# Nanobody variants against MacpA

Target, MacpA: MNPERRNMYMEEIYTFVVSTLASSCKVQPGDIEPTTNLFADLGIDSVDFLDAVFCIEKHYDIRIPVGQWMSAVNEGNAAMTDYFVMEHFVAQIAARAAASA

Starting nanobody, numbered sequentially along the chain: QVQLQESGGGLVQAGGSLRLSCTTSGRTSRILLLSWFRQAPGEEREFVGAILPVSDDTYYADSVKGRFTISRDNAKNTFYLQMNSLKTEDTAVYYCAAFDDGRVYSGAGLYGYWGQGTQVTVSS

A model of the two together, with the target as the first chain:
């Protein structure tokens, strides 16, 4: 198997995440860029975001521990940008999908 | 661009330990995901584990969980794979691979940068 087949999954992951966020969070796909801070730049509703997370979890058969991420931020152990910048968020999904295979 | 070079491979007896290094150079501050893969003769390349430099979160394949640990030294631009309790089935060429922010949107594969590989041989 060519390792580049696994690499094509990340572009598909990015595209799926954009579509899911746009649908669930009522934002335009064109407003989402790799460096977009999902909350600070887009102002998305946390309930709608969790709906998007649920769709992503089901699609890839993974868990995205948003609660744990928020706890780390609230305790001063992480920054919001560690998890909720689009490219960081997508990298988290990709790593979890790879590990669960 | 990012360049990757693995080192630290060798011959080790089962039950032993070995630490691999992946030295990175170029635009290394943009690496979003660094992963280790391995490939045994006649087999497909297999995911071993990954680290996300932004959060230091690590992930491992079930076959190595609890035995292998990924870490990094930013001052040396180096990522490590510490391999403990080695088994003969761990024998493979080990590769590090990187995904950077330029690849998320370009249609190129996720891991656009690969090292040449380093051989690990575990004897019984």
């Amino acid at each position: 198997m060519n390792p580049e087949r696994r690499n094509m999954y990340m572009e598909e992951i990015y595209t799926f995440v954009v579509s899911t966020l746009a649908s669930s969070c009522k934002v335009q796909p064109g407003d989402i860029e790799p460096t977009t801070n999902l909350f600070a730049d887009l102002g998305i509703d946390s309930v709608d975001f969790l709906d998007a997370v649920f769709c992503i979890e089901k699609h890839y058969d993974i868990r995205i521990p948003v609660g744990q991420w928020m706890s780390a931020v609230n305790e001063g152990n992480a920054a919001m940008t560690d998890y909720f910048v689009m490219e960081h968020f997508v990298a988290q999904i990709a790593a979890r999908a790879a590990a669960s295979a | 661009q990012v360049q990757l070079q693995e080192s630290g491979g060798g011959l080790v007896q089962a039950g032993g330990s070995l630490r691999l290094s992946c030295t990175t150079s170029g635009r290394t501050s943009r690496i979003l995901l660094l992963s280790w893969f391995r490939q045994a003769p006649g087999e497909e390349r297999e995911f071993v584990g990954a680290i996300l430099p932004v959060s230091d979160d690590t992930y491992y394949a079930d076959s190595v969980k609890g035995r292998f640990t990924i870490s990094r030294d930013n001052a040396k631009n180096t990522f490590y794979l510490q391999m403990n309790s080695l088994k003969t089935e761990d024998t493979a060429v080990y590769y590090c691979a990187a995904f950077d922010d330029g690849r998320v949107y370009s249609g190129a594969g996720l891991y656009g940068y690969w090292g040449q590989g380093t051989q690990v041989t575990v004897s019984s």

All structures and outcomes here are computed predictions, and none has been checked by measurement.

## CDR1 and CDR2 along the target's C-terminal helix

Here's what L to Y at position 32 does to this binder: it lowers predicted affinity. In the starting design, this CDR1 leucine rests against target E87. With tyrosine, the model cannot place the binder reliably, possibly because the ring needs more room than the site offers. The starting design remains the incumbent, the best design so far.

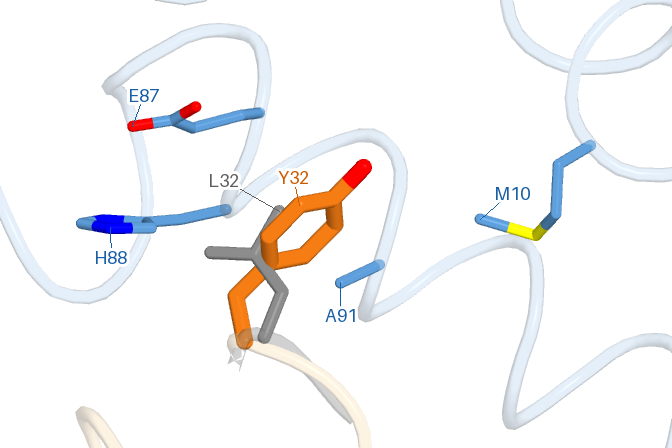
L to Y at position 32 near target M10, E87, H88 and A91, with the old side chain gray, the new one orange and target residues blue. Here and below, any dashes link polar atoms that lie close in one sampled model; the discussion ignores those that don't recur across predictions.

The model says L to N at position 52 greatly weakens the interface. Binder L52, in CDR2, lies against target A91 and Q92, and the asparagine variant has no dependable binding pose. A polar amide is probably a poor substitute for leucine over the alanine's methyl group, and L52 stays.

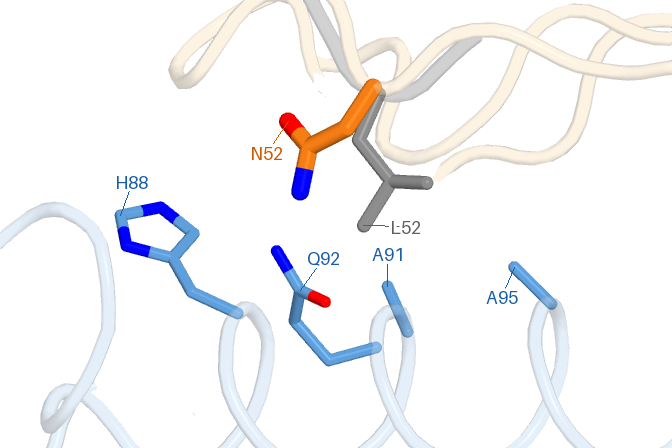
L to N at position 52, laid onto the earlier design's pose, with target H88, A91, Q92 and A95.

L to Y at position 52, compared with the incumbent, is predicted to reduce affinity sharply. Leucine's fit against target A91 and Q92 again gives way to an uncertain placement, so the replacement is dropped. With both an amide and a large ring faring badly, the site seems to select for shape as well as nonpolar character.

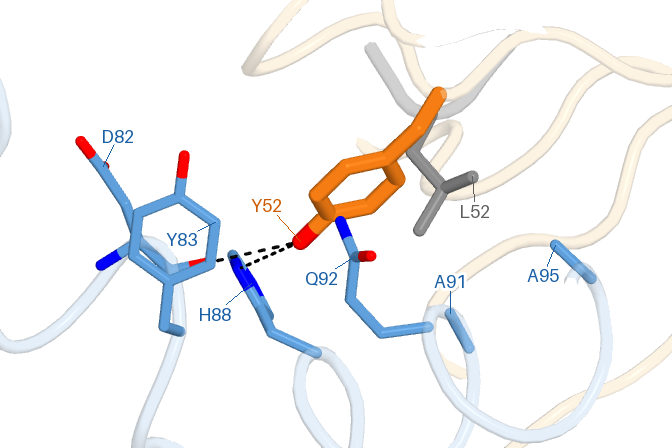
L to Y at position 52, with target D82, Y83, H88, A91, Q92 and A95.

Relative to the incumbent, L to Y at position 33 leaves the modelled association about the same. Binder L33 only grazes target A95, whereas tyrosine sits against both A95 and target M10. The added contact brings no clear benefit, for reasons the structure does not reveal, and leucine is retained.

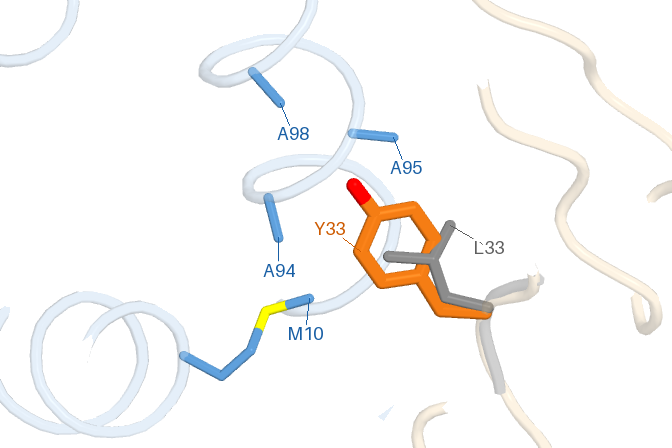
L to Y at position 33, with target M10, A94, A95 and A98.

## The CDR2 loop and target residues 82 to 96

Carrying S to N at position 55, the nanobody is predicted to be a stronger binder than the incumbent. Serine touches target Y83 and hydrogen bonds to target Q92, while the longer asparagine hydrogen bonds to Y83 instead. The binder also shifts, bringing its CDR3 residue A108 against target Y14, so the gain may come from either place. This variant becomes the incumbent.

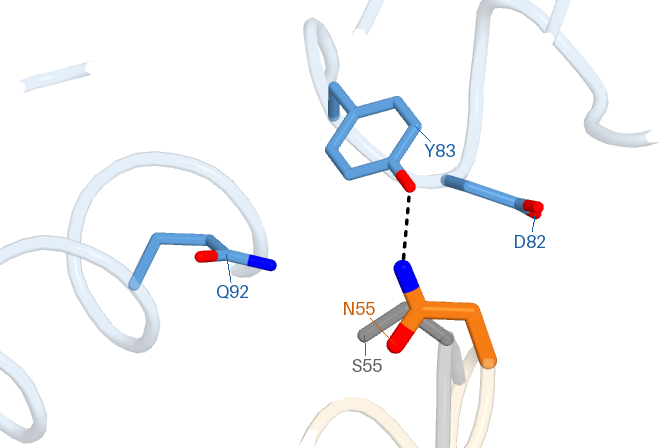
S to N at position 55, with target D82, Y83 and Q92.

Quick pass on V to A at position 54: it seems to hurt predicted binding badly. Binder V54 nestles against target D82 and H88, and with alanine no convincing complex emerges. Valine's two extra methyl groups probably supply packing that matters even beside polar residues. V54 is kept.

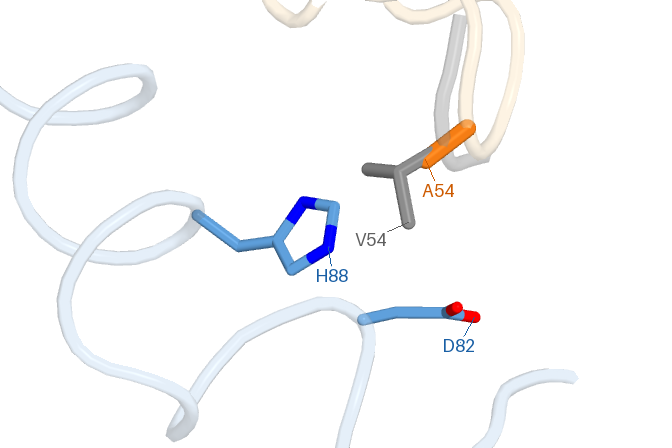
V to A at position 54, with target D82 and H88.

Here's what L to D at position 32, N to E at position 55 and D to G at position 57 do together: they lower predicted affinity steeply. In the incumbent, binder L32 touches target E87, while binder N55 and D57 hydrogen bond to target Y83 and Q92 respectively. The variant cannot be placed with confidence and is discarded. New carboxylates near target E87 and D82 may be repelled, and glycine has no side chain to bond with, but these effects cannot be separated.

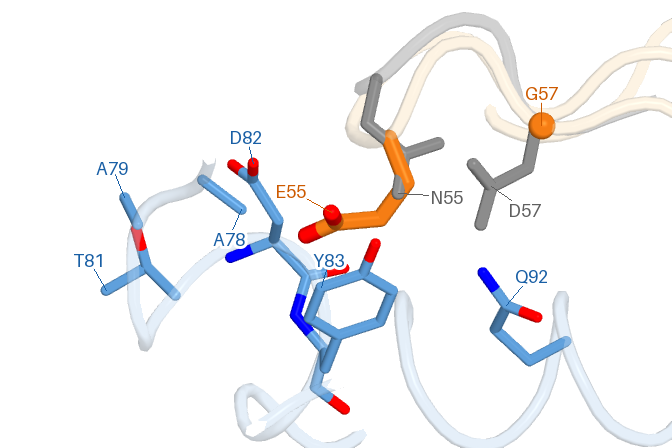
N to E at position 55 and D to G at position 57, laid onto the earlier design's pose, with target residues including D82, Y83 and Q92.

The model says D to W at position 57, with G to Y at position 109, severely weakens the interface. Binder D57 hydrogen bonds to target Q92, and binder G109, in CDR3, just brushes target N7 and Y14. With two bulky rings in their place, the pose is unresolved. Either ring could crowd the interface, and neither is carried forward.

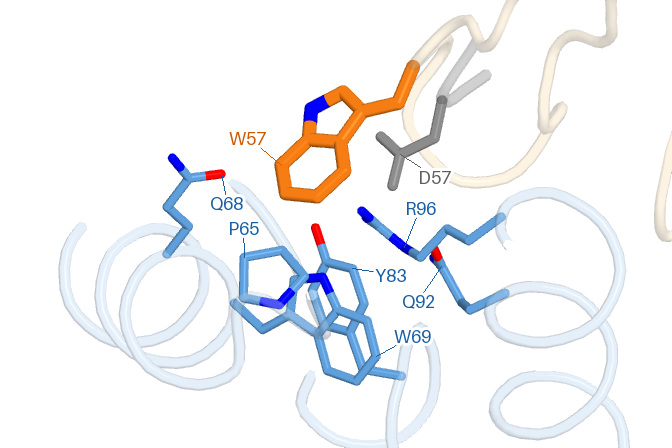
D to W at position 57, with target P65, Q68, W69, Y83, Q92 and R96.

Y to W at position 59, compared with the incumbent, is expected to reduce affinity greatly. Binder Y59 does two jobs, hydrogen bonding to target Q92 and R96 while lying against target A95 and R96. Tryptophan yields no trustworthy pose. It is wider and lacks the hydroxyl, which suggests that an aromatic ring alone is not enough here. Y59 stays.

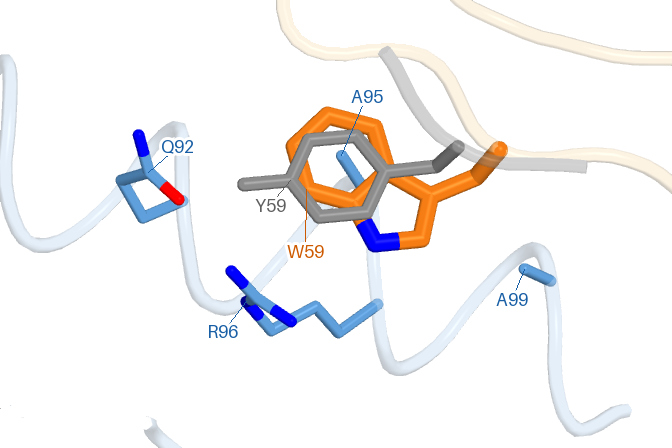
Y to W at position 59, with target Q92, A95, R96 and A99.

Relative to the incumbent, combining L to Y at position 32, L to N at position 52 and G to H at position 109 makes the computed association far weaker. The two leucines normally cover target E87, A91 and Q92, and the glycine skims target N7 and Y14. The variant has no reliable placement and is set aside. Each leucine replacement is already unfavorable alone, so this says little about the histidine.

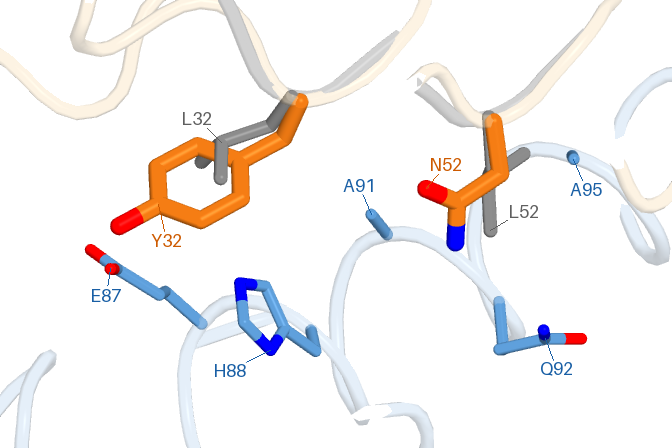
L to Y at position 32 and L to N at position 52, laid onto the earlier design's pose, with target E87, H88, A91, Q92 and A95.

## CDR3 and the target's N-terminal region

Carrying V to H at position 54, R to H at position 103 and L to W at position 110, the nanobody is predicted to bind much more weakly than the incumbent. Before the change, binder V54 meets target D82 and H88, and binder R103 forms a salt bridge with target E87. Binder L110 touches target M10 and makes a backbone hydrogen bond to target N7. Afterwards the model finds no settled pose. Added bulk or the loss of arginine's charge could be responsible, and none of the replacements is kept.

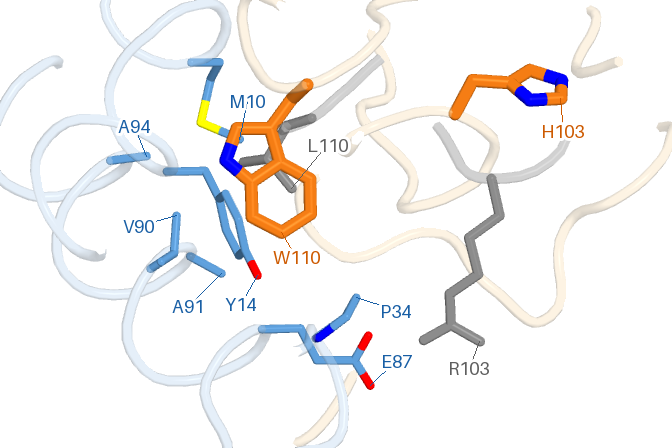
L to W at position 110 and R to H at position 103, with target residues including M10, Y14, P34 and E87.

Quick pass on L to G at position 110: it seems to help predicted binding. Leucine's contact with target M10 and the backbone bond to target N7 give way to a faint touch on target Y9 and M10. The binder moves, and its R103 gains contact with target P34, while its V54 leaves target D82 and its F99 leaves target M10. These mostly lost contacts do not explain the gain, although a flexible glycine may let CDR3 settle with less strain. The variant is the new incumbent.

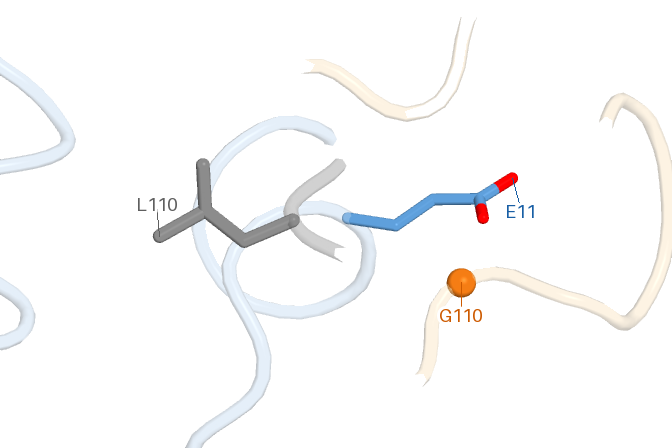
L to G at position 110 near target E11, with the old binder laid onto the new pose.

Here's what D to A at position 101, R to W at position 103 and A to T at position 108 do together: they raise predicted affinity. Binder D101 holds a negative charge close to target E87, whereas neutral alanine makes only slight contact there. At position 103, arginine's salt bridge to target E87 and contact with target P34 are exchanged for tryptophan lying across target M10, E11 and Y14. Binder A108 has no steady contact by this stage, and threonine just reaches target E11.

The pose shifts too, returning binder F99 to target M10 and setting binder V104 against target Y14 and P34. Relief of charge repulsion is a plausible contributor, but no replacement is tested alone. All three pass into the incumbent.

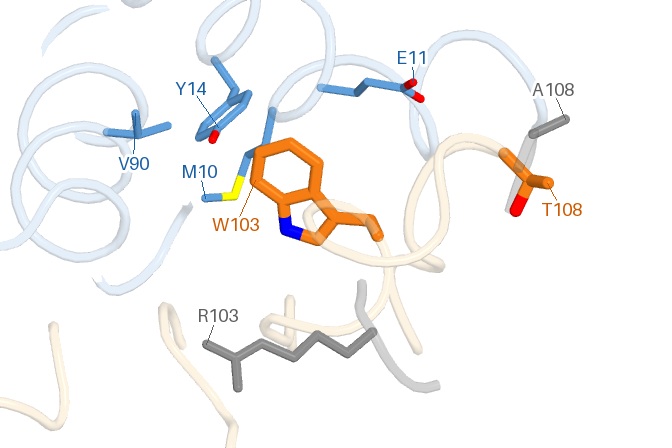
R to W at position 103 and A to T at position 108 near target M10, E11, Y14 and V90, with the old binder laid onto the new pose.

The model says V to T at position 54, W to Y at position 103 and G to H at position 110 together weaken the interface greatly. Threonine touches target D82 where valine touches target H88. Tyrosine loses tryptophan's contacts with target M10, E11 and Y14, and histidine loses glycine's light touch on target M8; neither finds a steady partner. Binder Y111 gains contact with target N7, but the backbone hydrogen bond from binder G109 to target E11 disappears. The CDR3 losses or the more polar residue at position 54 may account for the drop, and the incumbent stands.

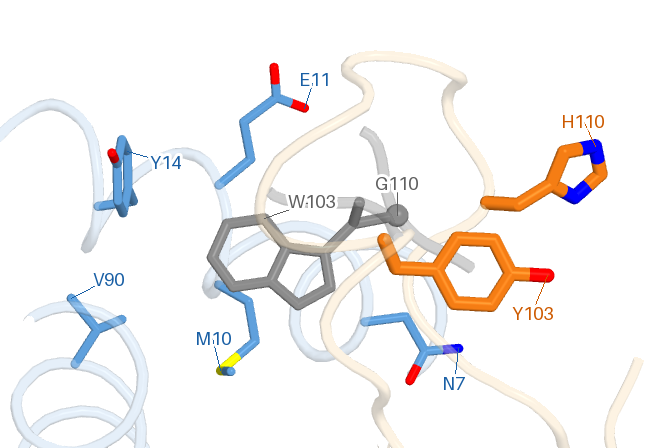
W to Y at position 103 and G to H at position 110, with target N7, M10, E11, Y14 and V90.

W to R at position 103 with Y to L at position 111, compared with the incumbent, is predicted to enhance affinity. Tryptophan's contacts with target M10, E11 and Y14 vanish, and the restored arginine makes no lasting contact. Neither residue at position 111 steadily engages the target. Elsewhere, binder V104 leaves target Y14 and P34, while binder L33 settles against target A91 and A95 and binder V54 regains target D82. The benefit may therefore be indirect, through better seating of CDR1 and CDR2. Both replacements are kept.

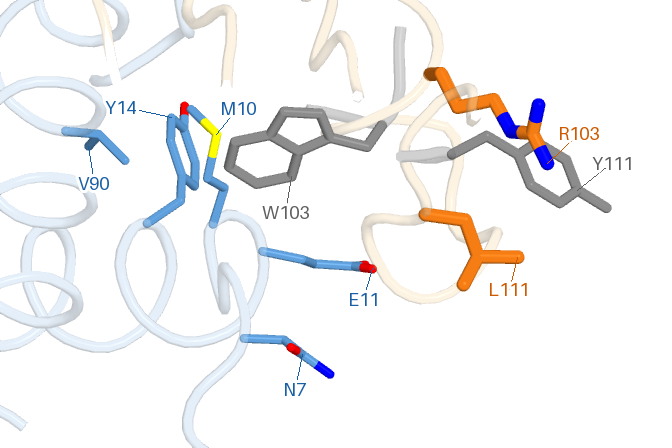
W to R at position 103 and Y to L at position 111, with target N7, M10, E11, Y14 and V90.

## CDR2 at target A91 and Q92

Relative to the incumbent, L to G at position 52 drastically weakens the modelled association. Glycine removes the side chain that covers target A91 and Q92, and the binder's placement becomes uncertain. A cavity or a looser loop could be the cause. The incumbent keeps its leucine.

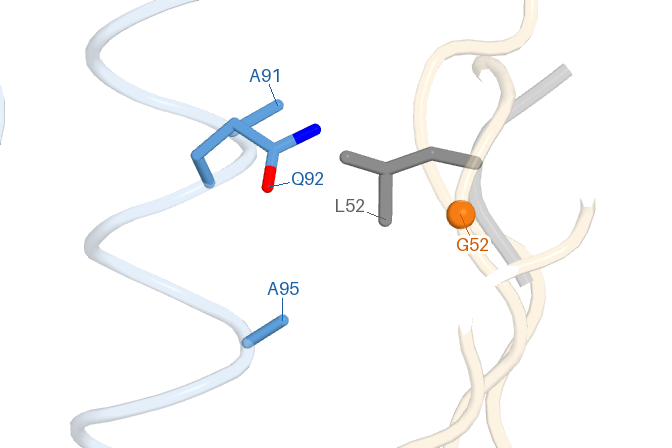
L to G at position 52, with target A91, Q92 and A95.

## The interface as a whole

The best design overall: QVQLQESGGGLVQAGGSLRLSCTTSGRTSRILLLSWFRQAPGEEREFVGAILPVNDDTYYADSVKGRFTISRDNAKNTFYLQMNSLKTEDTAVYYCAAFDAGRVYSGTGGLGYWGQGTQVTVSS

It differs from the start by S to N at position 55, D to A at position 101, A to T at position 108, L to G at position 110 and Y to L at position 111. It is predicted to bind far better than the start, and its interface is modelled with confidence.

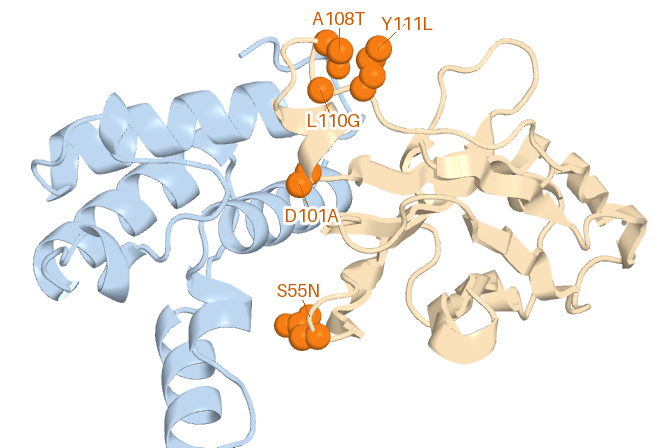
The whole final complex, with the target pale blue, the binder pale orange and the side chains that differ from the start as orange spheres.

Against MacpA, the predictions favor medium-sized aliphatic side chains along the C-terminal helical region: binder L32 on target E87 and nearby M10, L52 on target A91 and Q92, and V54 on target D82 and H88. They also favor tyrosine at binder position 59, which combines packing with hydrogen bonds to target Q92 and R96. Every single replacement tried at these four positions lowers predicted affinity. Asparagine is preferred to serine at binder position 55, although its bond to target Y83 does not persist in the final model.

In CDR3, the predictions favor glycine at position 110, and the backbones of binder G109 and G110 both hydrogen bond to target E11. Binder A101, T108 and L111 are supported only in combination with other replacements, and position 103 shows no clear preference.

Other contacts support the final model without having been tested singly. Binder F37, F47 and F99 gather around target M8, and binder Y105 lies against target Y14, P34 and E87. Binder D57 hydrogen bonds to target Q92, and binder R30 forms a salt bridge with target E87.

The predictions argue most clearly against shrinking binder L52 or V54, making position 52 polar, or putting larger rings at positions 32, 52 or 59. On the weaker evidence of combined replacements, they also discourage acidic side chains near target E87 and bulky ones at binder positions 57, 109 and 110.